Mutating a minibinder against an Rhs-related protein of Ralstonia solanacearum

The starting design was a helical minibinder of 64 residues, modelled against a mostly loop-built surface on part of an Rhs-related protein from Ralstonia solanacearum. All structures were predicted, and each effect on binding was computed from the modelled interface rather than measured.

Target sequence: MGNRTQEQVTDPNGVLTRRVDRVFDSMSRPLRVTQQGALPSGSTSDAPIKVAPAGITASSTYADNAPARAIDGDASNAWIASSYATQWVEVDLGAAVPLKKVRMLVSQSPAGQTTHVVTGGMNPAPTSVLQTLSGNTSDGQWLEAAVDGSVSVRYIRITTTSSPSWVSWHELEFYR

Starting binder: DAELRASFERRAERLFAQVPPPSPREAARTFREEGLITPDELRRLREFRGNALIQAVLRDILAQ

Predicted starting complex, target first:
């Protein structure tokens, strides 16, 4: 029984306990790794810049769990598709950007093996694969897809092709 | 009610482990038609924040 609380970091599934779970995740170090690298102090052009999405659509939506929840900055809610894989969300970044990273906050029950394919391009329904993420994942885990920023994209689709869960995302973040 | 939430998750997981797995709507219908959750349990679960998928399934069970 995985889970739970404080005490509690006893769960190797990354159960972040207590009500601080979401905040701890955002504080947990991995994403700040760009600062822990040996980057010279004072450099300005290498820092990732967060891109604000202009819109989002999805293959399906279960009840009122709309796709906008995946880009609203609130990790306590989520977009939820109306079934298991295969399902997708598609984000319009509003303009072509030299995208360097996508971060995805997993929403899932139960934990288990998932596969997510990130595609991008200049037009809706993009098919060029930027990254594929596959492994055992659990609710509240951040995934990162590094992207070759030499090619600008406007539309990003994240397609879940395998999951033990109805497909869902708490948050999606995009960095140039 | 962490114990109740975990118990409900296990019940839902057993339904969703079928091959092929049911849709969310089919699973919610099974919960209601086969009595897999009581009205008291439903009231207690609606008040707790937790996994988003659990809350969404509970809402569909209640909405019929």
């Amino acid at each position: 029984m995985g889970n739970r609380t404080q005490e509690q970091v006893t769960d190797p599934n990354g159960v972040l306990t207590r009500r601080v779970d979401r905040v701890f995740d955002s504080m947990s170090r991995p994403l700040r790794v760009t600062q822990q690298g040996a980057l010279p102090s004072g450099s300005t052009s290498d820092a990732p810049i967060k891109v604000a999405p202009a819109g989002i659509t999805a293959s399906s939506t279960y009840a009122d769990n709309a796709p906008a929840r995946a880009i609203d900055g609130d990790a306590s809610n989520a977009w939820i598709a109306s079934s298991y894989a295969t399902q997708w969300v598609e984000v319009d970044l509003g303009a072509a950007v030299p995208l360097k990273k996508v971060r995805m906050l997993v929403s899932q029950s139960p934990a288990g093996q998932t596969t997510h394919v990130v595609t991008g391009g200049m037009n809706p329904a993009p098919t060029s694969v930027l990254q594929t993420l596959s492994g055992n994942t659990s609710d509240g885990q951040w995934l990162e897809a590094a992207v070759d920023g030499s090619v600008s994209v406007r539309y990003i689709r994240i397609t879940t092709t395998s999951s033990p869960s109805w497909v869902s995302w708490h948050e999606l973040e995009f960095y140039r | 009610d962490a114990e109740l939430r975990a118990s409900f998750e296990r019940r839902a997981e057993r339904l969703f482990a079928q091959v092929p797995p049911p849709s969310p709507r089919e699973a919610a219908r099974t919960f209601r038609e086969e009595g897999l959750i009581t009205p008291d349990e439903l009231r207690r679960l609606r008040e707790f924040r937790g996994n988003a998928l659990i809350q969404a399934v509970l809402r569909d069970i209640l909405a019929q």

Binder residues F16, P21 and P24 lay against an aromatic patch formed by the target's Y62, Y84 and W166. From the binder's fourth helix, L53 reached the target's I80, Q108, W166 and S168, and R59 formed a salt bridge with D64. This design was the initial baseline, and each candidate was built on, and compared with, the best design up to that point.

The first candidate, L53W, replaced the leucine that rested on the target's I80, Q108, W166 and S168. It was a far poorer predicted binder, and no reliable pose emerged. The indole was probably too large for the space between those residues.

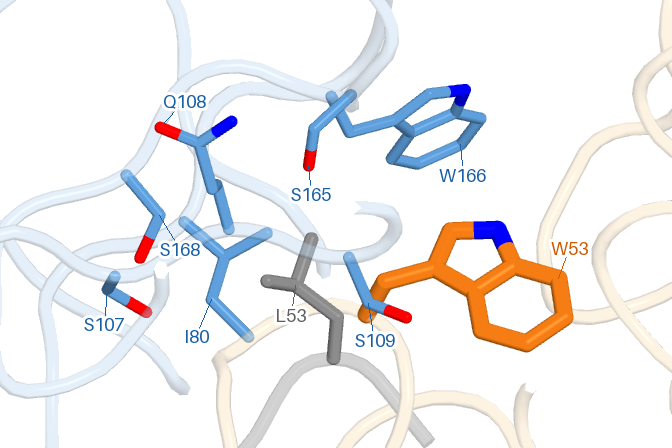
L53W beside target residues I80, Q108, W166 and S168, with the old side chain in gray, the new in orange and the target's residues in blue. Only one of the repeated predictions is pictured each time, with dashes for its possible hydrogen bonds; a bond that most other predictions lack is treated as absent in the text.

R59H and D60V were tried together. R59 had paired with the target's D64, close to the like-charged R69, while D60 had hydrogen-bonded to Y62. The calculation strongly disfavored the pair and could not place the binder with confidence. Histidine is shorter than arginine and mostly neutral, and valine's side chain cannot hydrogen-bond, so either change may have cost a polar anchor.

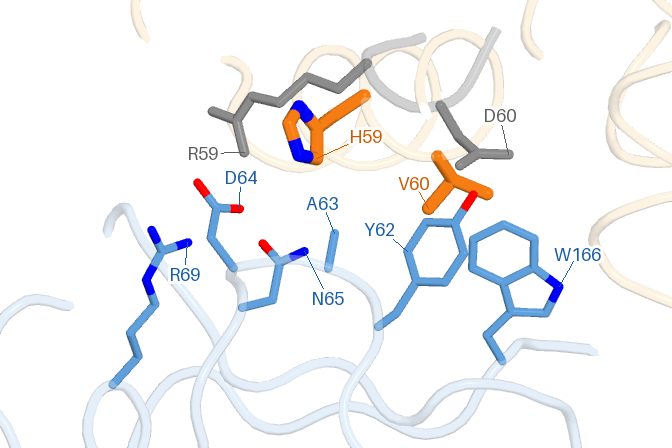
R59H and D60V near target residues Y62, D64 and R69, with the variant laid onto the earlier pose.

P24W changed a proline nestled against the target's Y62, S82, S83 and W166. A much poorer predicted binder resulted, without a dependable pose. A compact ring presumably fitted among these residues where tryptophan could not.

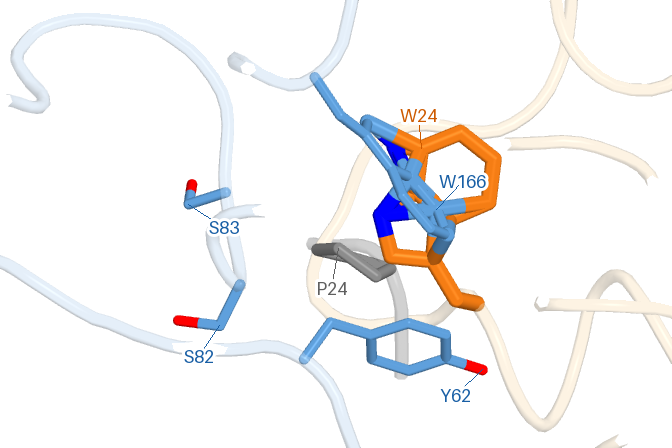
P24W among target residues Y62, S82, S83 and W166.

F48Y added a hydroxyl to a binder loop residue that had no stable contact with the target. The calculation favored it, and it became the baseline. Y48 also stayed clear of the target, but the pose shifted: binder S23 met W166, the backbone of R25 hydrogen-bonded to Y62, and F16 traded W166 for S109. The benefit appeared indirect, perhaps arising from how the loop was held.

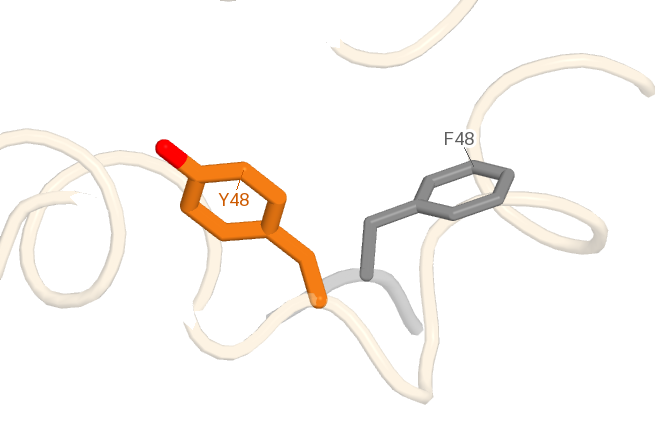
F48Y, with no target residue near enough to draw.

The next candidate combined E9Q, at a position with no lasting target contact, and L53N, whose leucine now lay on the target's I80, Q108 and S109. It was a poorer predicted binder. N53 hydrogen-bonded to S165, S168 and the backbone of W166, but the binder moved and lost the new contacts of S23 and R25. Those hydrogen bonds may not have repaid the loss of nonpolar packing, although E9Q could also have been responsible.

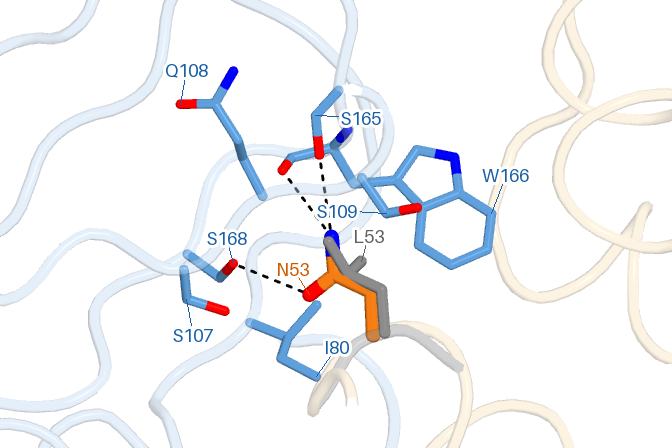
L53N with target residues I80, Q108, S165, W166 and S168.

I54K put a charge in place of an isoleucine that only grazed the target's S109. This mutation was disfavored by the calculation. Lysine likewise only brushed S109, and binder P21 gained contacts with Y84 and P110. The contacts did not explain the decline, though the position may prefer a nonpolar side chain.

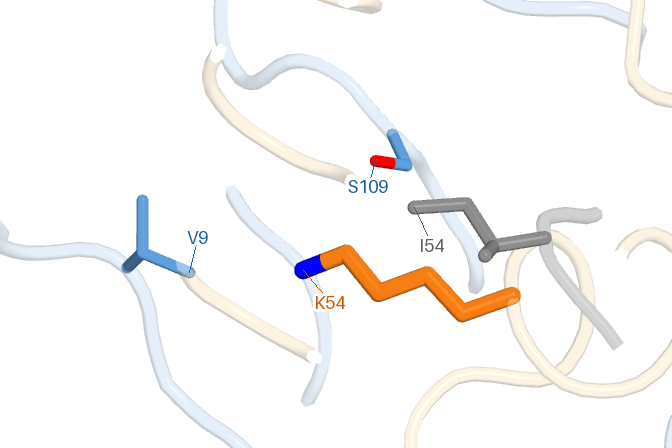
I54K near target residues V9 and S109.

E9S shortened a first-helix glutamate that did not consistently touch the target. The outcome was a far poorer predicted binder. The pose changed, with serine no more engaged than glutamate, so the cause may have lain within the binder.

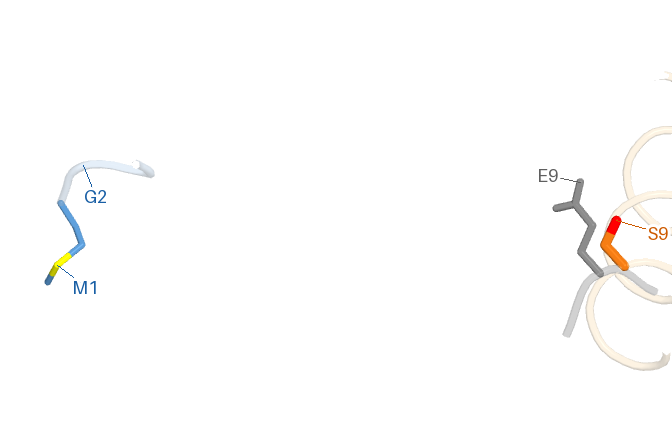
E9S with target residues M1 and G2.

E13L and A52K altered two lightly engaged residues: E13 skimmed the target's S109, and A52 lay just within reach of A78, I80, S107 and H170. The combination was heavily disfavored by the calculation, which found no convincing pose. Lysine may have been too long for the space around A52, but its effect could not be separated from that of E13L.

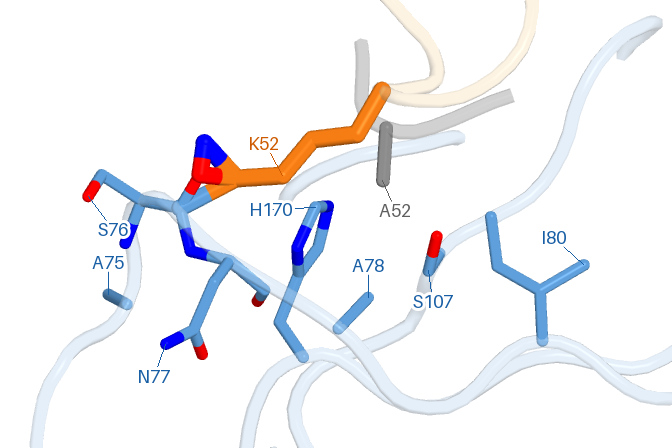
A52K facing target residues A78, I80, S107 and H170.

A17F enlarged a first-helix alanine that had no persistent target contact. It too gave a much poorer predicted binder, whose placement was uncertain. The ring may have crowded the nearby target loop carrying P110.

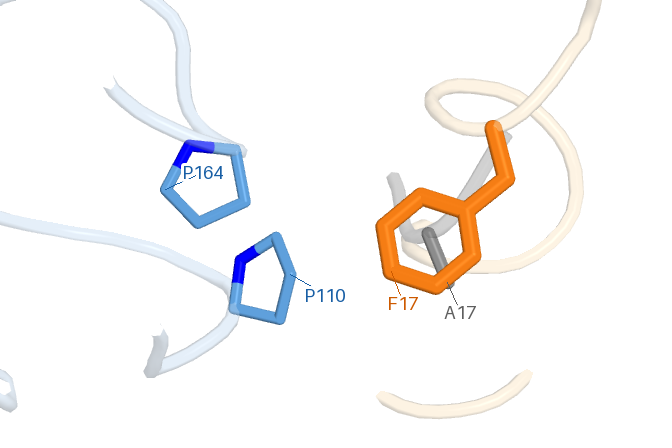
A17F near target residues P110 and P164.

E9R reversed the charge of the same noncontacting glutamate altered earlier. The calculation strongly disfavored it. R9 found no regular partner, and the binder shifted, with the backbones of P21 and P22 hydrogen-bonding to the target's Y84. Every candidate lacking E9 had moved and declined, suggesting that its negative charge helped to maintain the binder's shape or orientation.

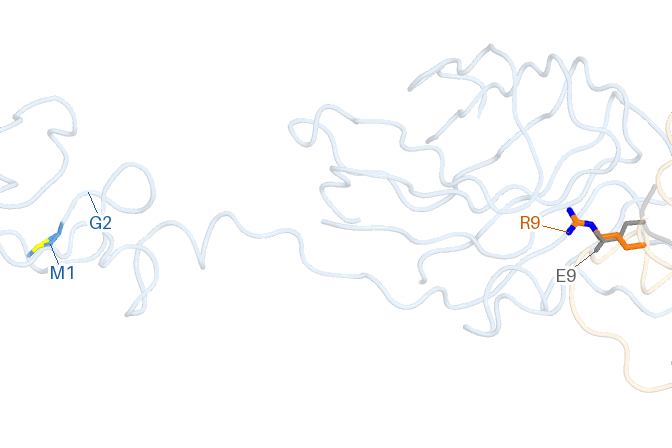
E9R with target residues M1 and G2.

I61L exchanged one isomer for another at a fourth-helix position without steady target contact. This was a far better predicted binder and was carried forward. L61 remained off the interface, while binder A17 came to rest on P110 and D60 lost its hydrogen bond to Y62. These small changes hardly explained the gain; leucine's greater helix propensity, or better internal packing, may have contributed.

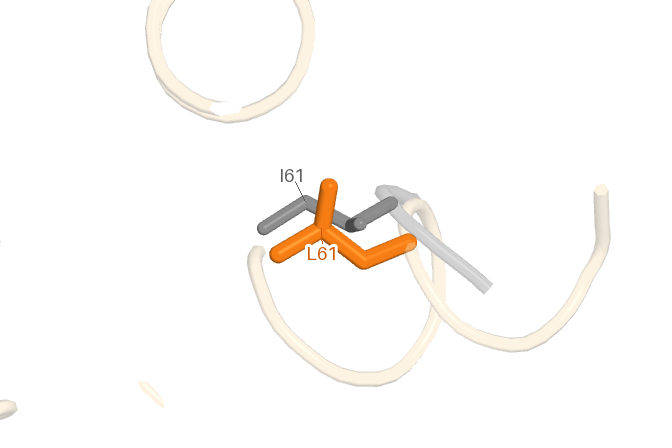
I61L, with no target residue close enough to show.

E13R and A17E then changed two residues lying on the target's P110, of which E13 also hydrogen-bonded to the backbone of A111. The calculation disfavored them by a wide margin. Neither replacement kept a stable target contact, and binder P21 left W166. A carboxylate probably suited the proline ring poorly, and arginine may have been unable to reproduce the backbone bond, but neither mutation was tested alone.

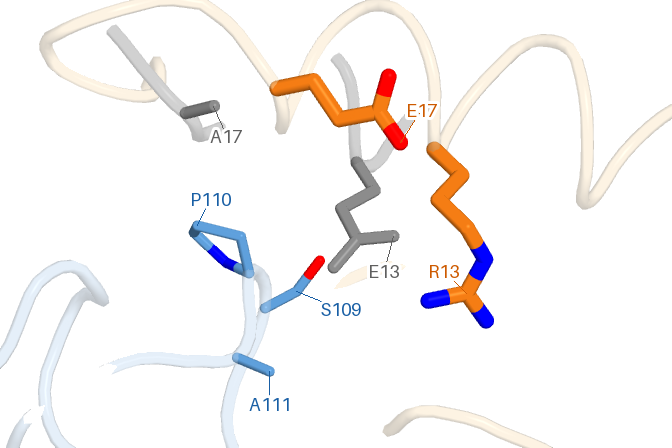
E13R and A17E beside target residues S109, P110 and A111.

S23F and R25K involved a serine resting on the target's W166 and an arginine whose backbone bonded to Y62. Together they made a far poorer predicted binder. F23 lay on S83 and Y84 instead, K25 scarcely reached Y62, and A17 lost P110. Since lysine offers the same backbone as arginine, displacement by the bulky phenylalanine was a plausible, though unproven, cause.

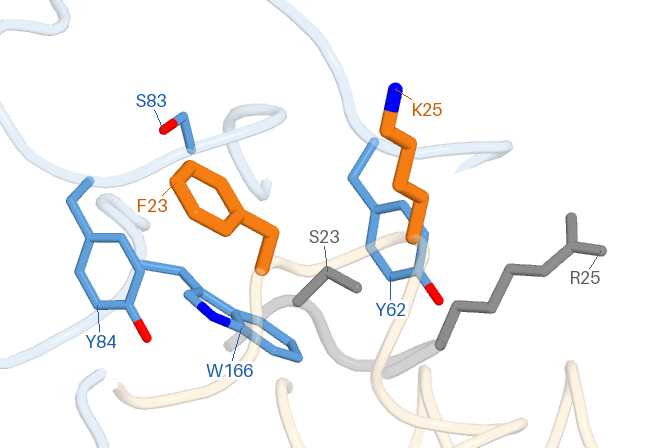
S23F and R25K with target residues Y62, S83, Y84 and W166.

E13P and A17M returned to the two residues in contact with the target's P110. This candidate was sharply disfavored by the calculation, and its pose could not be trusted. Proline may have disrupted the first helix, and methionine, like the other replacements for A17, may have been too large.

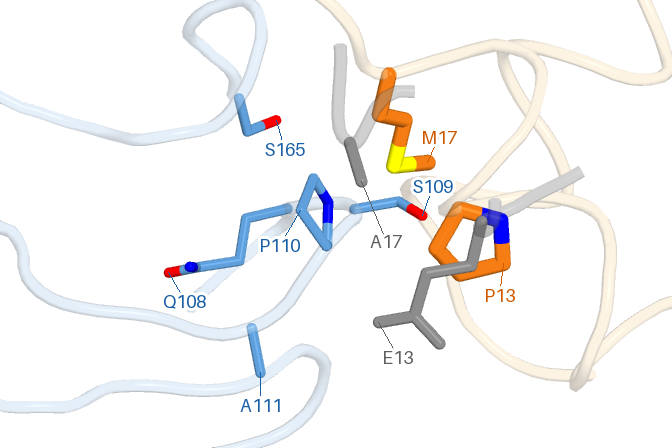
E13P and A17M near target residues S109, P110 and A111, with the variant laid onto the earlier pose.

A27V and I54F enlarged two residues, neither of which held a steady target contact in the baseline. The result was a better predicted binder, and both mutations were kept. F54 settled on S109, while V27 stayed off the target. Binder R25 now leaned on Y62, L53 touched W166 and R59 hydrogen-bonded to N65, although P21 lost W166. The phenyl ring may have supplied packing that isoleucine and lysine could not, but A27V might have shared the credit.

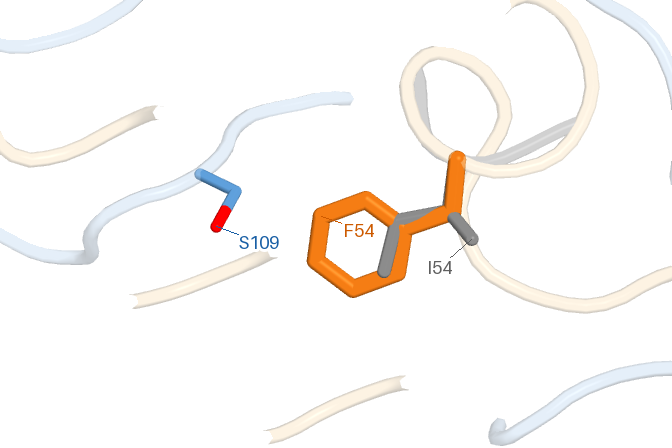
I54F beside target residue S109, with the old binder laid onto the new pose.

Y48N replaced the loop tyrosine, which still had no consistent target contact. The calculation disfavored the change. Asparagine made no steady contact either, so the interface offered no explanation. As tyrosine had outdone both phenylalanine and asparagine, the loop may have benefited from a ring and a polar group together.

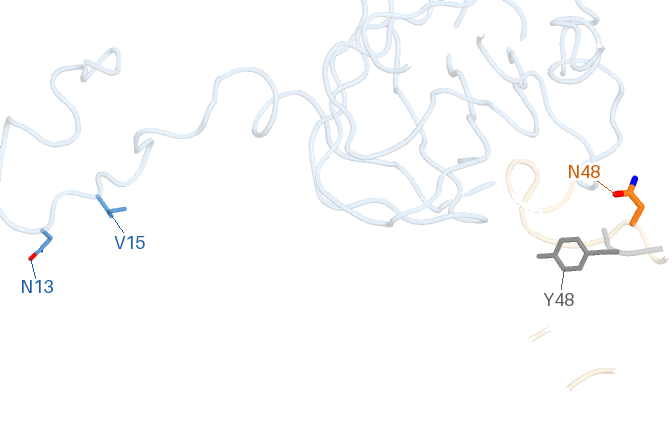
Y48N with target residues N13 and V15.

The best design overall therefore carried A27V, F48Y, I54F and I61L. It was a far better predicted binder than the starting design, with a confidently modelled interface.

Final binder: DAELRASFERRAERLFAQVPPPSPREVARTFREEGLITPDELRRLREYRGNALFQAVLRDLLAQ

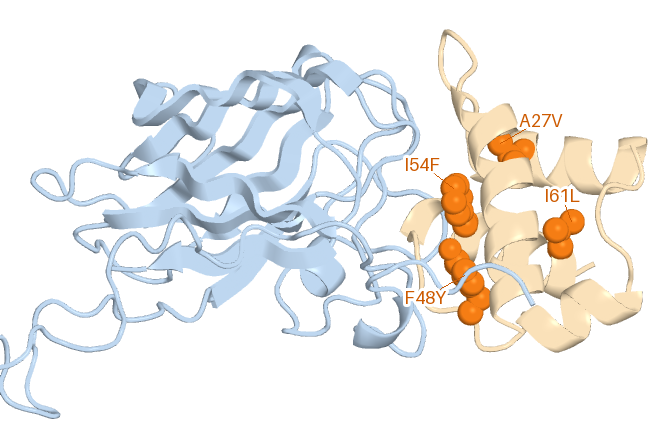
The final complex, with the target in pale blue, the binder in pale orange and the side chains that differ from the start as orange spheres.

Taken together, the predictions favored compact binder residues against the target's Y62, Y84 and W166, supplied by P20, P21, S23 and P24, with the backbone of R25 bonding to Y62. They favored alanine at binder position 17 against P110, a medium-sized aliphatic residue at 53 against I80, Q108 and W166, and probably an aromatic ring at 54 against S109. Polar anchors completed the modelled interface: binder R59 engaged D64 and N65, while N51 and Q55, neither of which was varied, bonded to Q108 and D139 and to S76, respectively. Away from the contact surface, the preferred binder residues were glutamate at 9, tyrosine at 48 and leucine at 61. The predictions argued against bulky groups at 17, 24 and 53 and against lysine at 54 and, less certainly because the mutations came in pairs, against enlarging 23 or 52 or replacing E13 or R59.